Notes on a minibinder for a Burkholderiales thioesterase domain

The target was a thioesterase domain-containing protein from Burkholderiales, a member of a broad group of enzymes that split thioester bonds. The site set a mixed chemical problem. One part was an exposed β-strand, whose backbone could pair with a strand from a binder. Beside it lay a helical surface of glycine and alanine, which offers little for a side chain to grip, with a few aromatic residues near it. Charged residues of both signs stood around the edges. A binder therefore had to satisfy backbone polar groups, cover a shallow greasy surface and place its own charges sensibly, all at once. Every structure and every change in binding described here was computed; none was measured at the bench.

The target chain, numbered from its first residue: MSSGAPHRHAEAVAFRLPPDRLVARLAGFNQRREVSWFGLEGAFEGQGDAVVRFVRVDAGVLGGGGTAAINGGVIAAGFDAACVLAAAAQFEAEVVVTLTLQVQYLRLARVGPGLEFRAQVSKSVRHLCFVQAQLIDRDDHAFKTLASAMATLAPG

The 71-residue starting binder, numbered the same way: TREFVFKDENGDRIAIVKIQPLRDADDDDDDDDDEVLATLTITFFGGGEFDFFRRVIFILIDNGMFLAEDE

A model of the two together, with the target as the first chain:
Amino acid sequence: MSSGAPHRHAEAVAFRLPPDRLVARLAGFNQRREVSWFGLEGAFEGQGDAVVRFVRVDAGVLGGGGTAAINGGVIAAGFDAACVLAAAAQFEAEVVVTLTLQVQYLRLARVGPGLEFRAQVSKSVRHLCFVQAQLIDRDDHAFKTLASAMATLAPG
Amino acid sequence: TREFVFKDENGDRIAIVKIQPLRDADDDDDDDDDEVLATLTITFFGGGEFDFFRRVIFILIDNGMFLAEDE
């Protein structure tokens, strides 16, 4: 009958830390001054998704020229945040650092309540993990990808 | 294609940022194609710090990069 859910990332790596450690890691992430400065808030969803949303949009994070689009540098920072959060669930180490980040800007990302970064670990090994992420608008019924990213991260 | 090298106060490299604009975002029409508007690549030379993005955004904005500028 159904061939399955073709848009789900079935190969995403599940969180390796137990739930009580995930709660602590998330609390630490959301208390970081840099996360608050960008107006971001993270969450873990399901068994392997890190989700980052804007909870505040200040003028400094908007694009110029009156477009109400999110600044491209802020989008990159949001991807780094989401990828760091996803990787934080893979290692015992308290610190995770980004080694590389690549972002593809596909469409302008307008400010809206449905805007979110979603990151999943695609492979995790002892000293390195690979993360894929997408920026979407949950309220867009076409679910078009606004931007995408790939990152490599390591425990600090 | 633009490349920016960020250095610490001792002159040591901390990151290389490469921006490759591919088309103007304002050229959009009714055709919903999936062409890439631009790419950004960052390589960190000692592990990235989230605070780097706070610093980079202001520098990129001030220098008129593909990222939007304050009016």

In the starting model, binder strand 3 (Leu37 to Phe44) ran along target residues Leu99 to Tyr105, joined by backbone hydrogen bonds. Binder helix 2 carried Phe53, Arg54 and Ile57 over the target's Trp37, Phe38, Gly73, Ala76, Ala77 and Asp80. Loops at either end supplied further contacts, including a salt bridge from binder Asp34 to target Arg107.

The first step was p.Leu60Phe/p.Leu67His, at the end of helix 2 and in the loop after it. For this pair, the model expected binding to rise. Neither leucine had held a steady contact with the target. Phe60 lay against target Gly72, Gly73 and Tyr105, while His67 made only light contact with Thr67, Ala69 and Asn71. The larger aromatic surface at 60 may have helped, though the two substitutions were not separated. Both were carried forward.

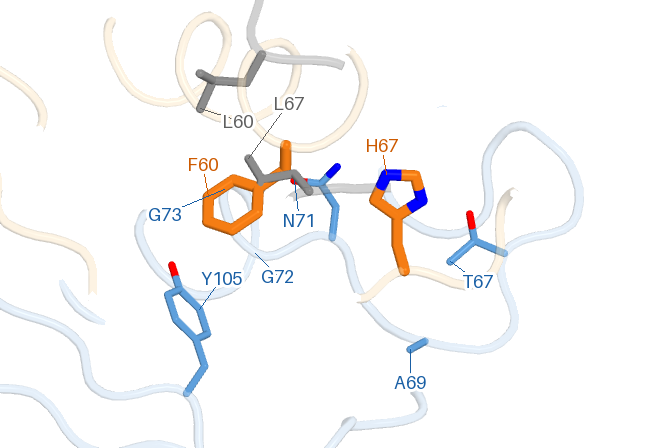
Close-up of p.Leu60Phe/p.Leu67His with the old binder laid onto the new pose: old side chains gray, new ones orange, and target residues, including Gly72, Gly73 and Tyr105, blue. These views use one predicted model apiece and draw its polar contacts as dashes; the text counts only contacts that most of the models share.

The next step was p.Phe53Tyr/p.Phe66Leu, in the middle of helix 2 and in the loop near the chain's end. With these substitutions, predicted binding improved. Phe53 had rested on target Ala76, Ala77, Asp80 and Leu101; Tyr53 kept all four contacts and added a hydrogen bond to Asp80. Leu66 gave up the contacts Phe66 had made with Gly72, Tyr105 and Leu108. A plausible reading is that tyrosine's hydroxyl suited the acidic neighbor while its ring preserved the greasy contact. Both substitutions joined the best design so far.

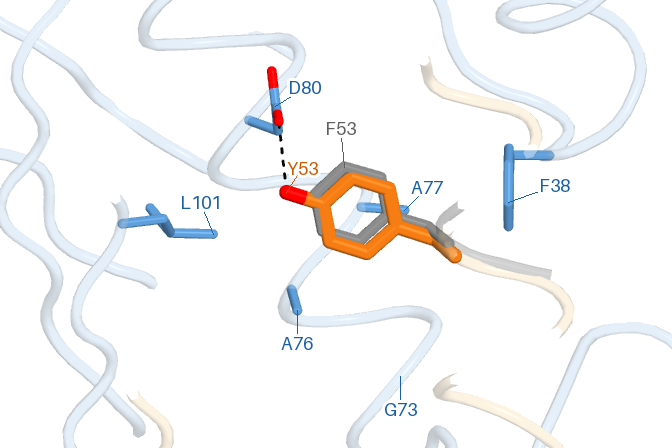
Close-up of p.Phe53Tyr, old side chain gray and new one orange, with target residues including Ala76, Ala77, Asp80 and Leu101 in blue.

Then came p.Ala38Ile/p.Ile42Tyr, both in strand 3. In the presence of this pair, binding to the target appeared strongly diminished in the prediction. Ala38 and Ile42 had each paired through the backbone, with target Tyr105 and Leu101 respectively. The model could not place either replacement reliably, so there were no new contacts to explain the drop. The best design so far was kept.

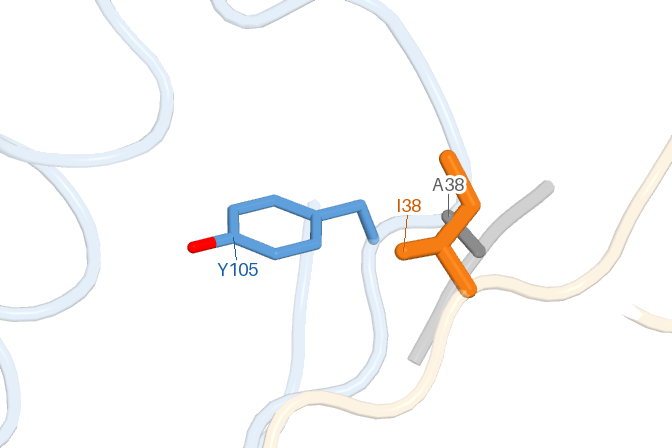
Close-up of p.Ala38Ile, old side chain gray and new one orange, with target Tyr105 in blue.

The following step was p.Asp34Glu/p.Phe44Met, in the loop before strand 3 and at that strand's far end. For this pair, the model expected binding to fall. Asp34 had formed a salt bridge with target Arg110 and a backbone hydrogen bond with Leu108; Glu34 held neither. Met44 kept its backbone bond to Leu99 and its contact with Thr98, but no longer lay against Leu99. The lost charge pairing may have contributed, with the share of each substitution unknown. Neither was carried forward.

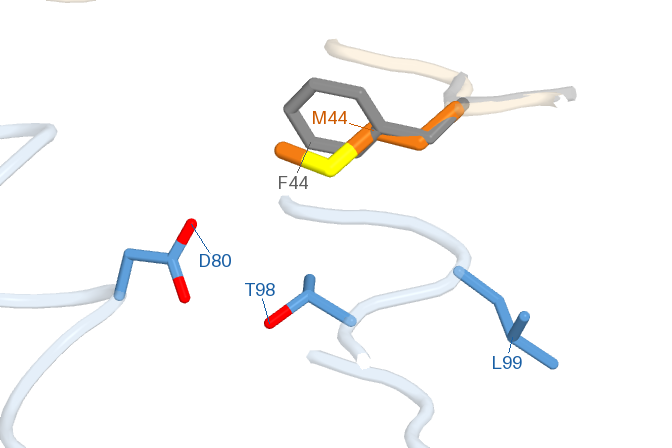
Close-up of p.Phe44Met, old side chain gray and new one orange, with target residues Asp80, Thr98 and Leu99 in blue.

Next was p.Glu35Gln/p.Tyr53Leu, in the loop before strand 3 and in helix 2. With these substitutions, binding weakened greatly in the model. Residue 35 only grazed the target in either form, near Leu106. Leu53 still touched target Ala77 and Asp80, but the contacts with Ala76 and Leu101 and the hydrogen bond to Asp80 were gone. Leucine has no polar group to offer Asp80, which may explain part of the loss. The best design so far kept Glu35 and Tyr53.

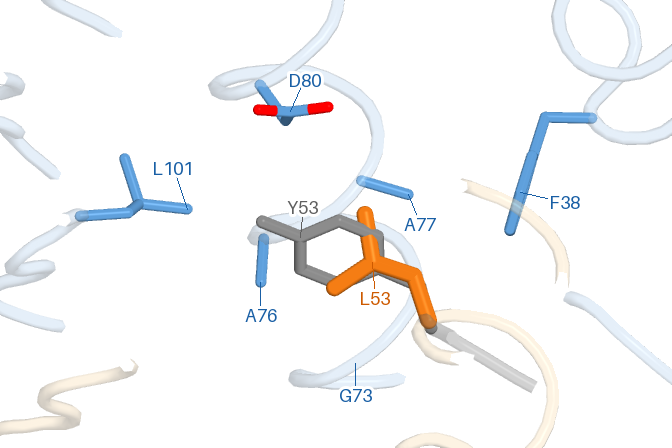
Close-up of p.Tyr53Leu, old side chain gray and new one orange, with target residues including Ala76, Ala77, Asp80 and Leu101 in blue.

The step after that was p.Leu40His/p.Phe50Met, at the center of strand 3 and in the loop leading to helix 2. In the presence of this pair, predicted binding appeared much diminished. Leu40 had paired with target Val103 through the backbone and rested on Val103 and Tyr105; Phe50 had covered Glu34, Val35 and Ala81. Neither new side chain received a dependable position, so the contacts could not say which one mattered. The pair was dropped.

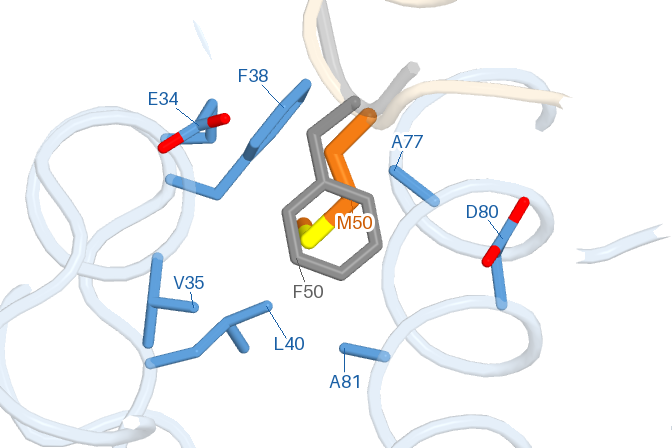
Close-up of p.Phe50Met, old side chain gray and new one orange, with target residues including Glu34, Val35 and Ala81 in blue.

Helix 2 changed twice in p.Ile57Val/p.Phe60Val. For this pair, the model expected binding to fall. Ile57 had sat among target Phe38, Asn71, Gly73 and Val74, and Val57 kept only a light touch on Asn71. Phe60 had covered Gly72, Gly73 and Tyr105, and Val60 held no steady contact. Both valines are smaller than the residues they replaced, and the lost greasy surface is a likely reason. The best design so far stood.

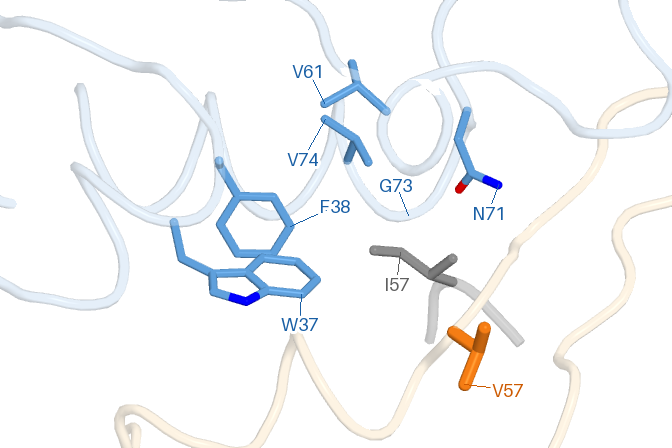
Close-up of p.Ile57Val, old side chain gray and new one orange, with target residues including Phe38, Asn71, Gly73 and Val74 in blue.

The next step was p.Gly47Arg/p.Phe60Leu, in the loop after strand 3 and at the end of helix 2. With these substitutions, binding weakened sharply in the model. Gly47 had lightly touched target Val97 and Thr98; Arg47 found no steady partner, and neighboring Gly48 lost its backbone hydrogen bond with Thr98. Leu60 kept Gly72 but not Gly73 or Tyr105. Bulk and charge in place of a glycine may have disturbed the loop, though the change at 60 could also have contributed. Neither was retained.

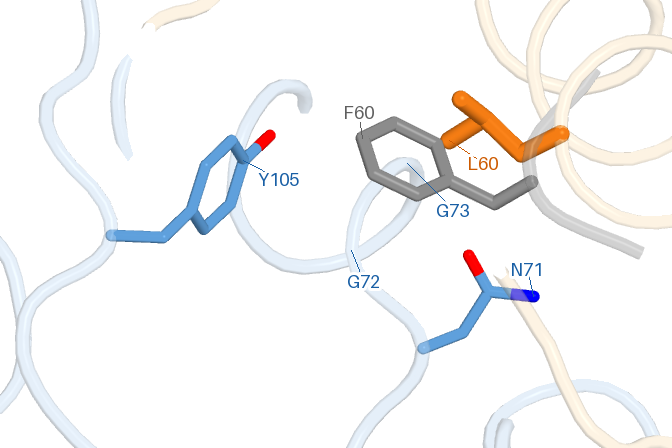
Close-up of p.Phe60Leu, old side chain gray and new one orange, with target residues Asn71, Gly72, Gly73 and Tyr105 in blue.

Then came p.Val36Ile/p.Ile57Ala, in the loop before strand 3 and in helix 2. In the presence of this pair, binding to the target appeared far weaker by prediction. Ile36 kept the backbone bond to target Leu106 and the contacts with Arg107 and Leu108, and added Tyr105. Ala57 lost every steady contact that Ile57 had made. That loss of greasy contact is a possible cause, but the pairing leaves it unproven. The best design so far was unchanged.

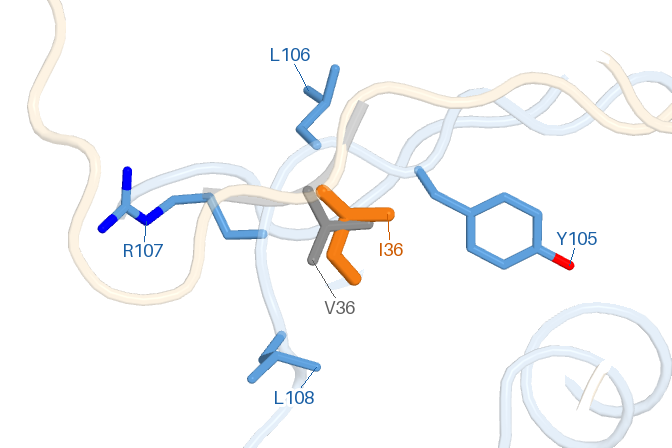
Close-up of p.Val36Ile, old side chain gray and new one orange, with target residues Tyr105, Leu106, Arg107 and Leu108 in blue.

The following step was p.Leu40Phe/p.Tyr53Val, in strand 3 and helix 2. For this pair, the model expected binding to fall a long way. Leu40's contacts with target Val103 and Tyr105, and Tyr53's with Ala76, Ala77, Asp80 and Leu101, had no reliable successors, because neither new residue was placed with confidence. Phenylalanine is as greasy as leucine, so greasiness alone was evidently not enough to protect the prediction. Both substitutions were left out.

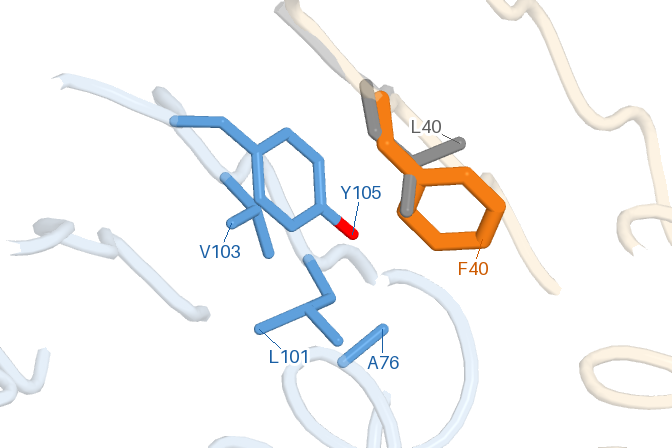
Close-up of p.Leu40Phe, old side chain gray and new one orange, with target residues Ala76, Leu101, Val103 and Tyr105 in blue.

Next was p.Asp32Asn/p.Ile57Pro, in the loop before strand 3 and in helix 2. With these substitutions, predicted binding weakened. Asp32 had formed a salt bridge with target Arg107, which uncharged Asn32 only brushed. Pro57 held no steady contact, and Phe60 no longer touched Gly72, although Ile59 gained backbone hydrogen bonds to Asn71 and Gly72. Proline fits poorly inside a helix, which may account for the rearrangement. The best design so far remained in place.

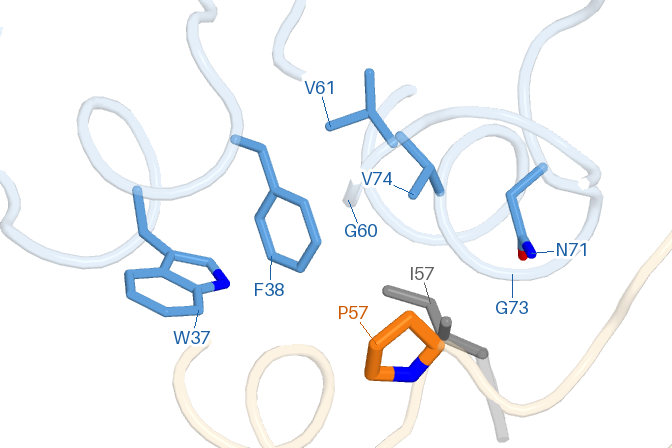
Close-up of p.Ile57Pro, old side chain gray and new one orange, with target residues including Phe38, Asn71, Gly73 and Val74 in blue.

Helix 2 changed again in p.Tyr53Arg/p.Phe60Leu. In the presence of this pair, binding appeared severely diminished in the model. Arg53 formed a salt bridge with target Asp80 but lost Tyr53's contacts with Ala76, Ala77 and Leu101. Leu60 held nothing steadily, and the whole binder shifted on the target. An attractive charge apparently did not make up for the missing greasy contact. Neither substitution was carried forward.

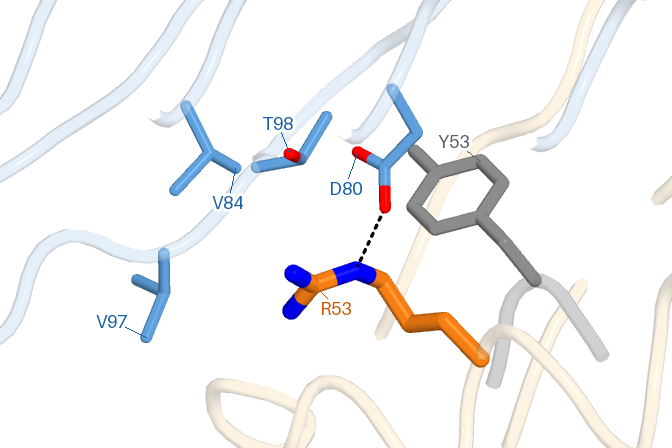
Close-up of p.Tyr53Arg with the old binder laid onto the new pose, old side chain gray and new one orange, with target residues Asp80, Val84, Val97 and Thr98 in blue.

The next step was p.Asp32Glu/p.Ala38Ile, in the loop before strand 3 and in the strand itself. For this pair, the model expected binding to hold. Glu32 lost the salt bridge with target Arg107. Ile38 kept the backbone pairing with Tyr105 and also lay against that residue's side of the interface, so a small gain may have offset a small loss. Isoleucine at 38 was thus tolerated here, unlike in its earlier pairing with Tyr42. With no clear gain, the best design so far was kept.

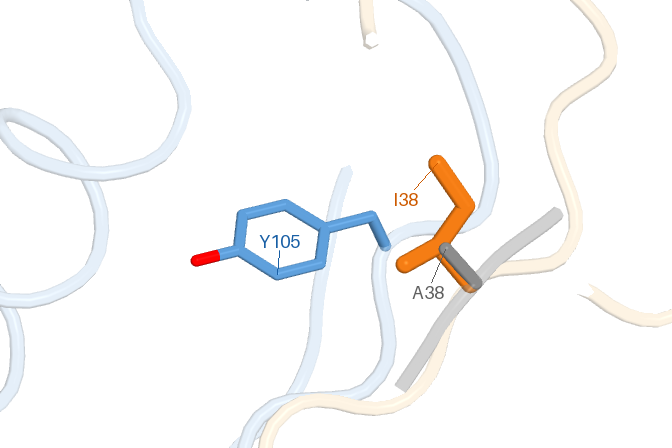
Close-up of p.Ala38Ile, old side chain gray and new one orange, with target Tyr105 in blue.

Then came p.Leu40Tyr/p.Phe60Lys, in strand 3 and at the end of helix 2. With these substitutions, binding weakened greatly in the prediction. Leu40 had served target Val103 and Tyr105, and Phe60 had served Gly72, Gly73 and Tyr105. The model settled on no trustworthy position for either replacement, so the contacts do not explain the result. The pair was not kept.

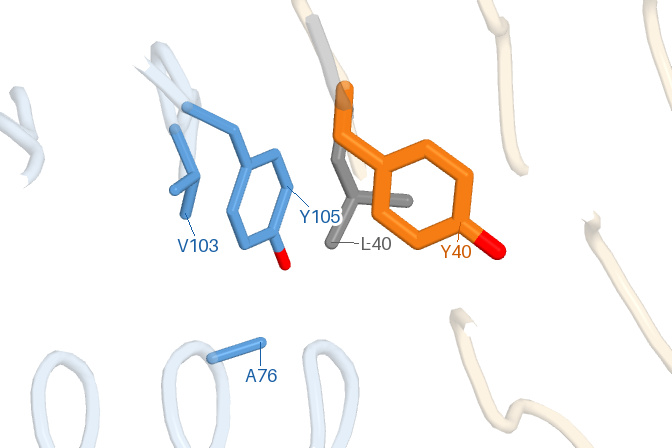
Close-up of p.Leu40Tyr, old side chain gray and new one orange, with target residues Ala76, Val103 and Tyr105 in blue.

The following step was p.Ala38Gly/p.Tyr53Val, again in strand 3 and helix 2. In the presence of this pair, predicted binding appeared greatly reduced. Gly38 preserved the backbone bonding with target Tyr105. Val53 still met Ala77 and Asp80, but lost Ala76, Leu101 and the hydrogen bond to Asp80. The smaller, nonpolar side chain at 53 is a likely contributor, since strand pairing at 38 survived. The best design so far was unaltered.

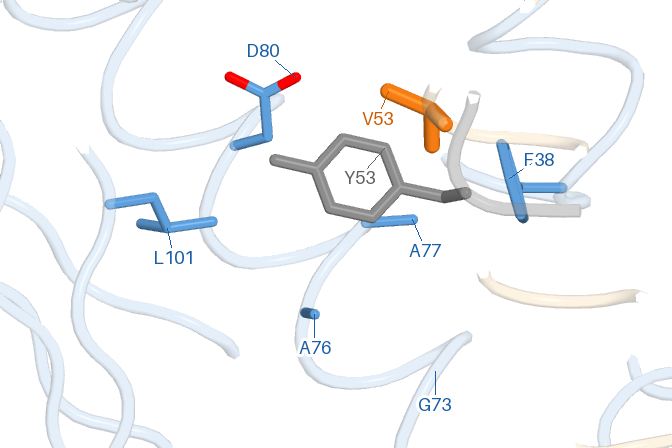
Close-up of p.Tyr53Val, old side chain gray and new one orange, with target residues including Ala76, Ala77, Asp80 and Leu101 in blue.

Next was p.Val36Leu/p.Phe50Asp, in the loops before strand 3 and before helix 2. For this pair, the model expected binding to hold. Leu36 gave up the backbone bond to target Leu106 and lay against Gln104 instead. Asp50 lost Phe50's contacts with Glu34, Val35 and Ala81 and found no partner of its own. Elsewhere, binder Asp33 gained a salt bridge with target Lys144, which may have balanced some of the losses. Neither substitution was adopted.

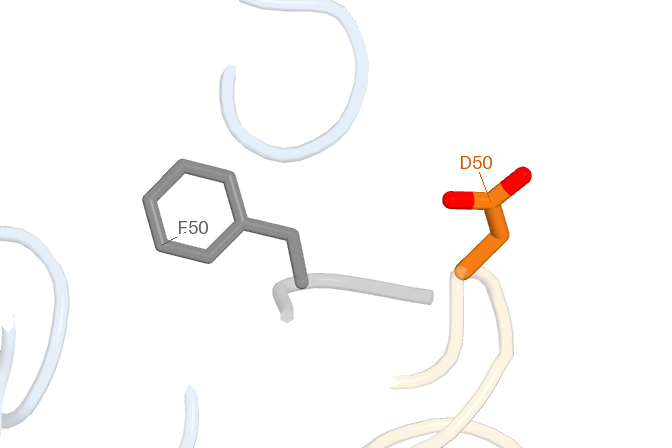
Close-up of p.Phe50Asp with the old binder laid onto the new pose, old side chain gray and new one orange; no target residue is close enough to be drawn.

The step after that was p.Phe50Asp/p.Ile57Ala, in the loop before helix 2 and in the helix. With these substitutions, predicted binding improved. This time Asp50 formed a salt bridge with target Arg33. Ala57 lost Ile57's side-chain contacts but kept a hydrogen bond from its backbone to Asn71, while Leu40 newly reached Ala76 and Leu37 touched Tyr105 and Arg107. The opposite charges at 50 and Arg33 offer a reasonable explanation, though the pair was not separated. Both substitutions entered the best design so far.

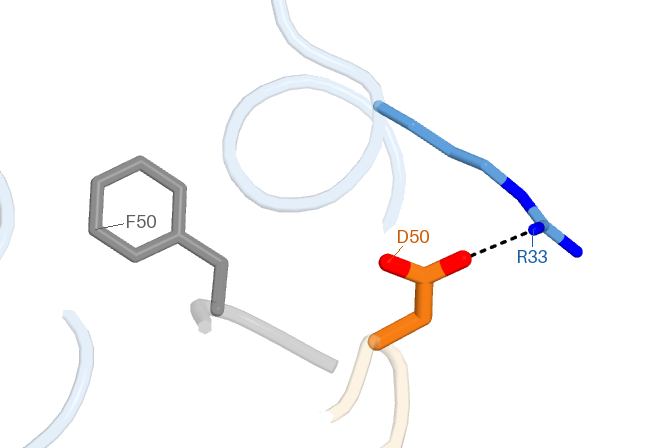
Close-up of p.Phe50Asp with the old binder laid onto the new pose, old side chain gray and new one orange, with target Arg33 in blue.

Then came p.Leu40Gln/p.Leu66Met, in strand 3 and in the loop near the chain's end. In the presence of this pair, binding appeared drastically diminished in the model. Leu40 had rested on target Ala76, Val103 and Tyr105, and Leu66 on Tyr105. Neither replacement was positioned reliably. Glutamine's polarity suits such greasy surroundings poorly, which may be part of the reason. The best design so far was retained.

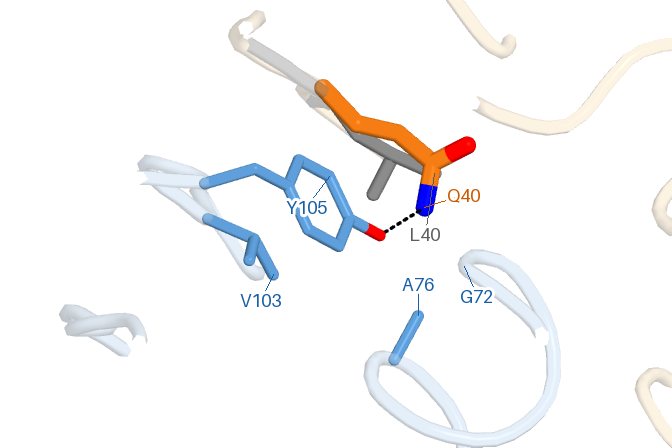
Close-up of p.Leu40Gln, old side chain gray and new one orange, with target residues Gly72, Ala76, Val103 and Tyr105 in blue.

The best design overall was the one that gained p.Phe50Asp/p.Ile57Ala on top of Phe60, His67, Tyr53 and Leu66. Its predicted binding was far better than that of the starting binder, and its modelled interface was confident.

The final binder: TREFVFKDENGDRIAIVKIQPLRDADDDDDDDDDEVLATLTITFFGGGEDDFYRRVAFIFIDNGMLHAEDE

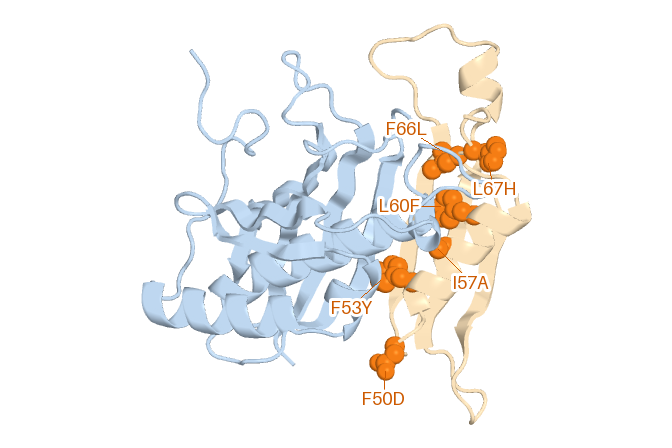
The whole final complex, target pale blue and binder pale orange, with the side chains that differ from the start shown as orange spheres.

Taken together, the predictions favor a binder that pairs its strand 3 with target residues Leu99 to Tyr105 and keeps leucine at position 40, facing Ala76, Val103 and Tyr105. Histidine, phenylalanine, tyrosine and glutamine there all came with large predicted losses, though always beside a second substitution. Position 53 favors tyrosine, which combines a ring for Ala76 and Ala77 with a hydrogen bond to Asp80; leucine, valine and arginine each kept only part of that, or had no reliable placement. Position 60 favors phenylalanine over Gly72, Gly73 and Tyr105, as valine, leucine and lysine all appeared in weaker pairs.

Other positions call for more caution. Aspartate at 50 looks useful when it reaches Arg33, but it brought no gain when it did not. Alanine at 57 was part of both a large loss and an improvement, so its value seems to depend on its surroundings; proline in that helix is best avoided. Position 38 mainly needs to preserve backbone pairing with Tyr105, and isoleucine was tolerated there once. Phenylalanine at 44 and aspartate at 34 are sensible to keep, although their only replacements were made together. Above all, the predictions warn against trading the greasy contacts of strand 3 and helix 2 for charge alone.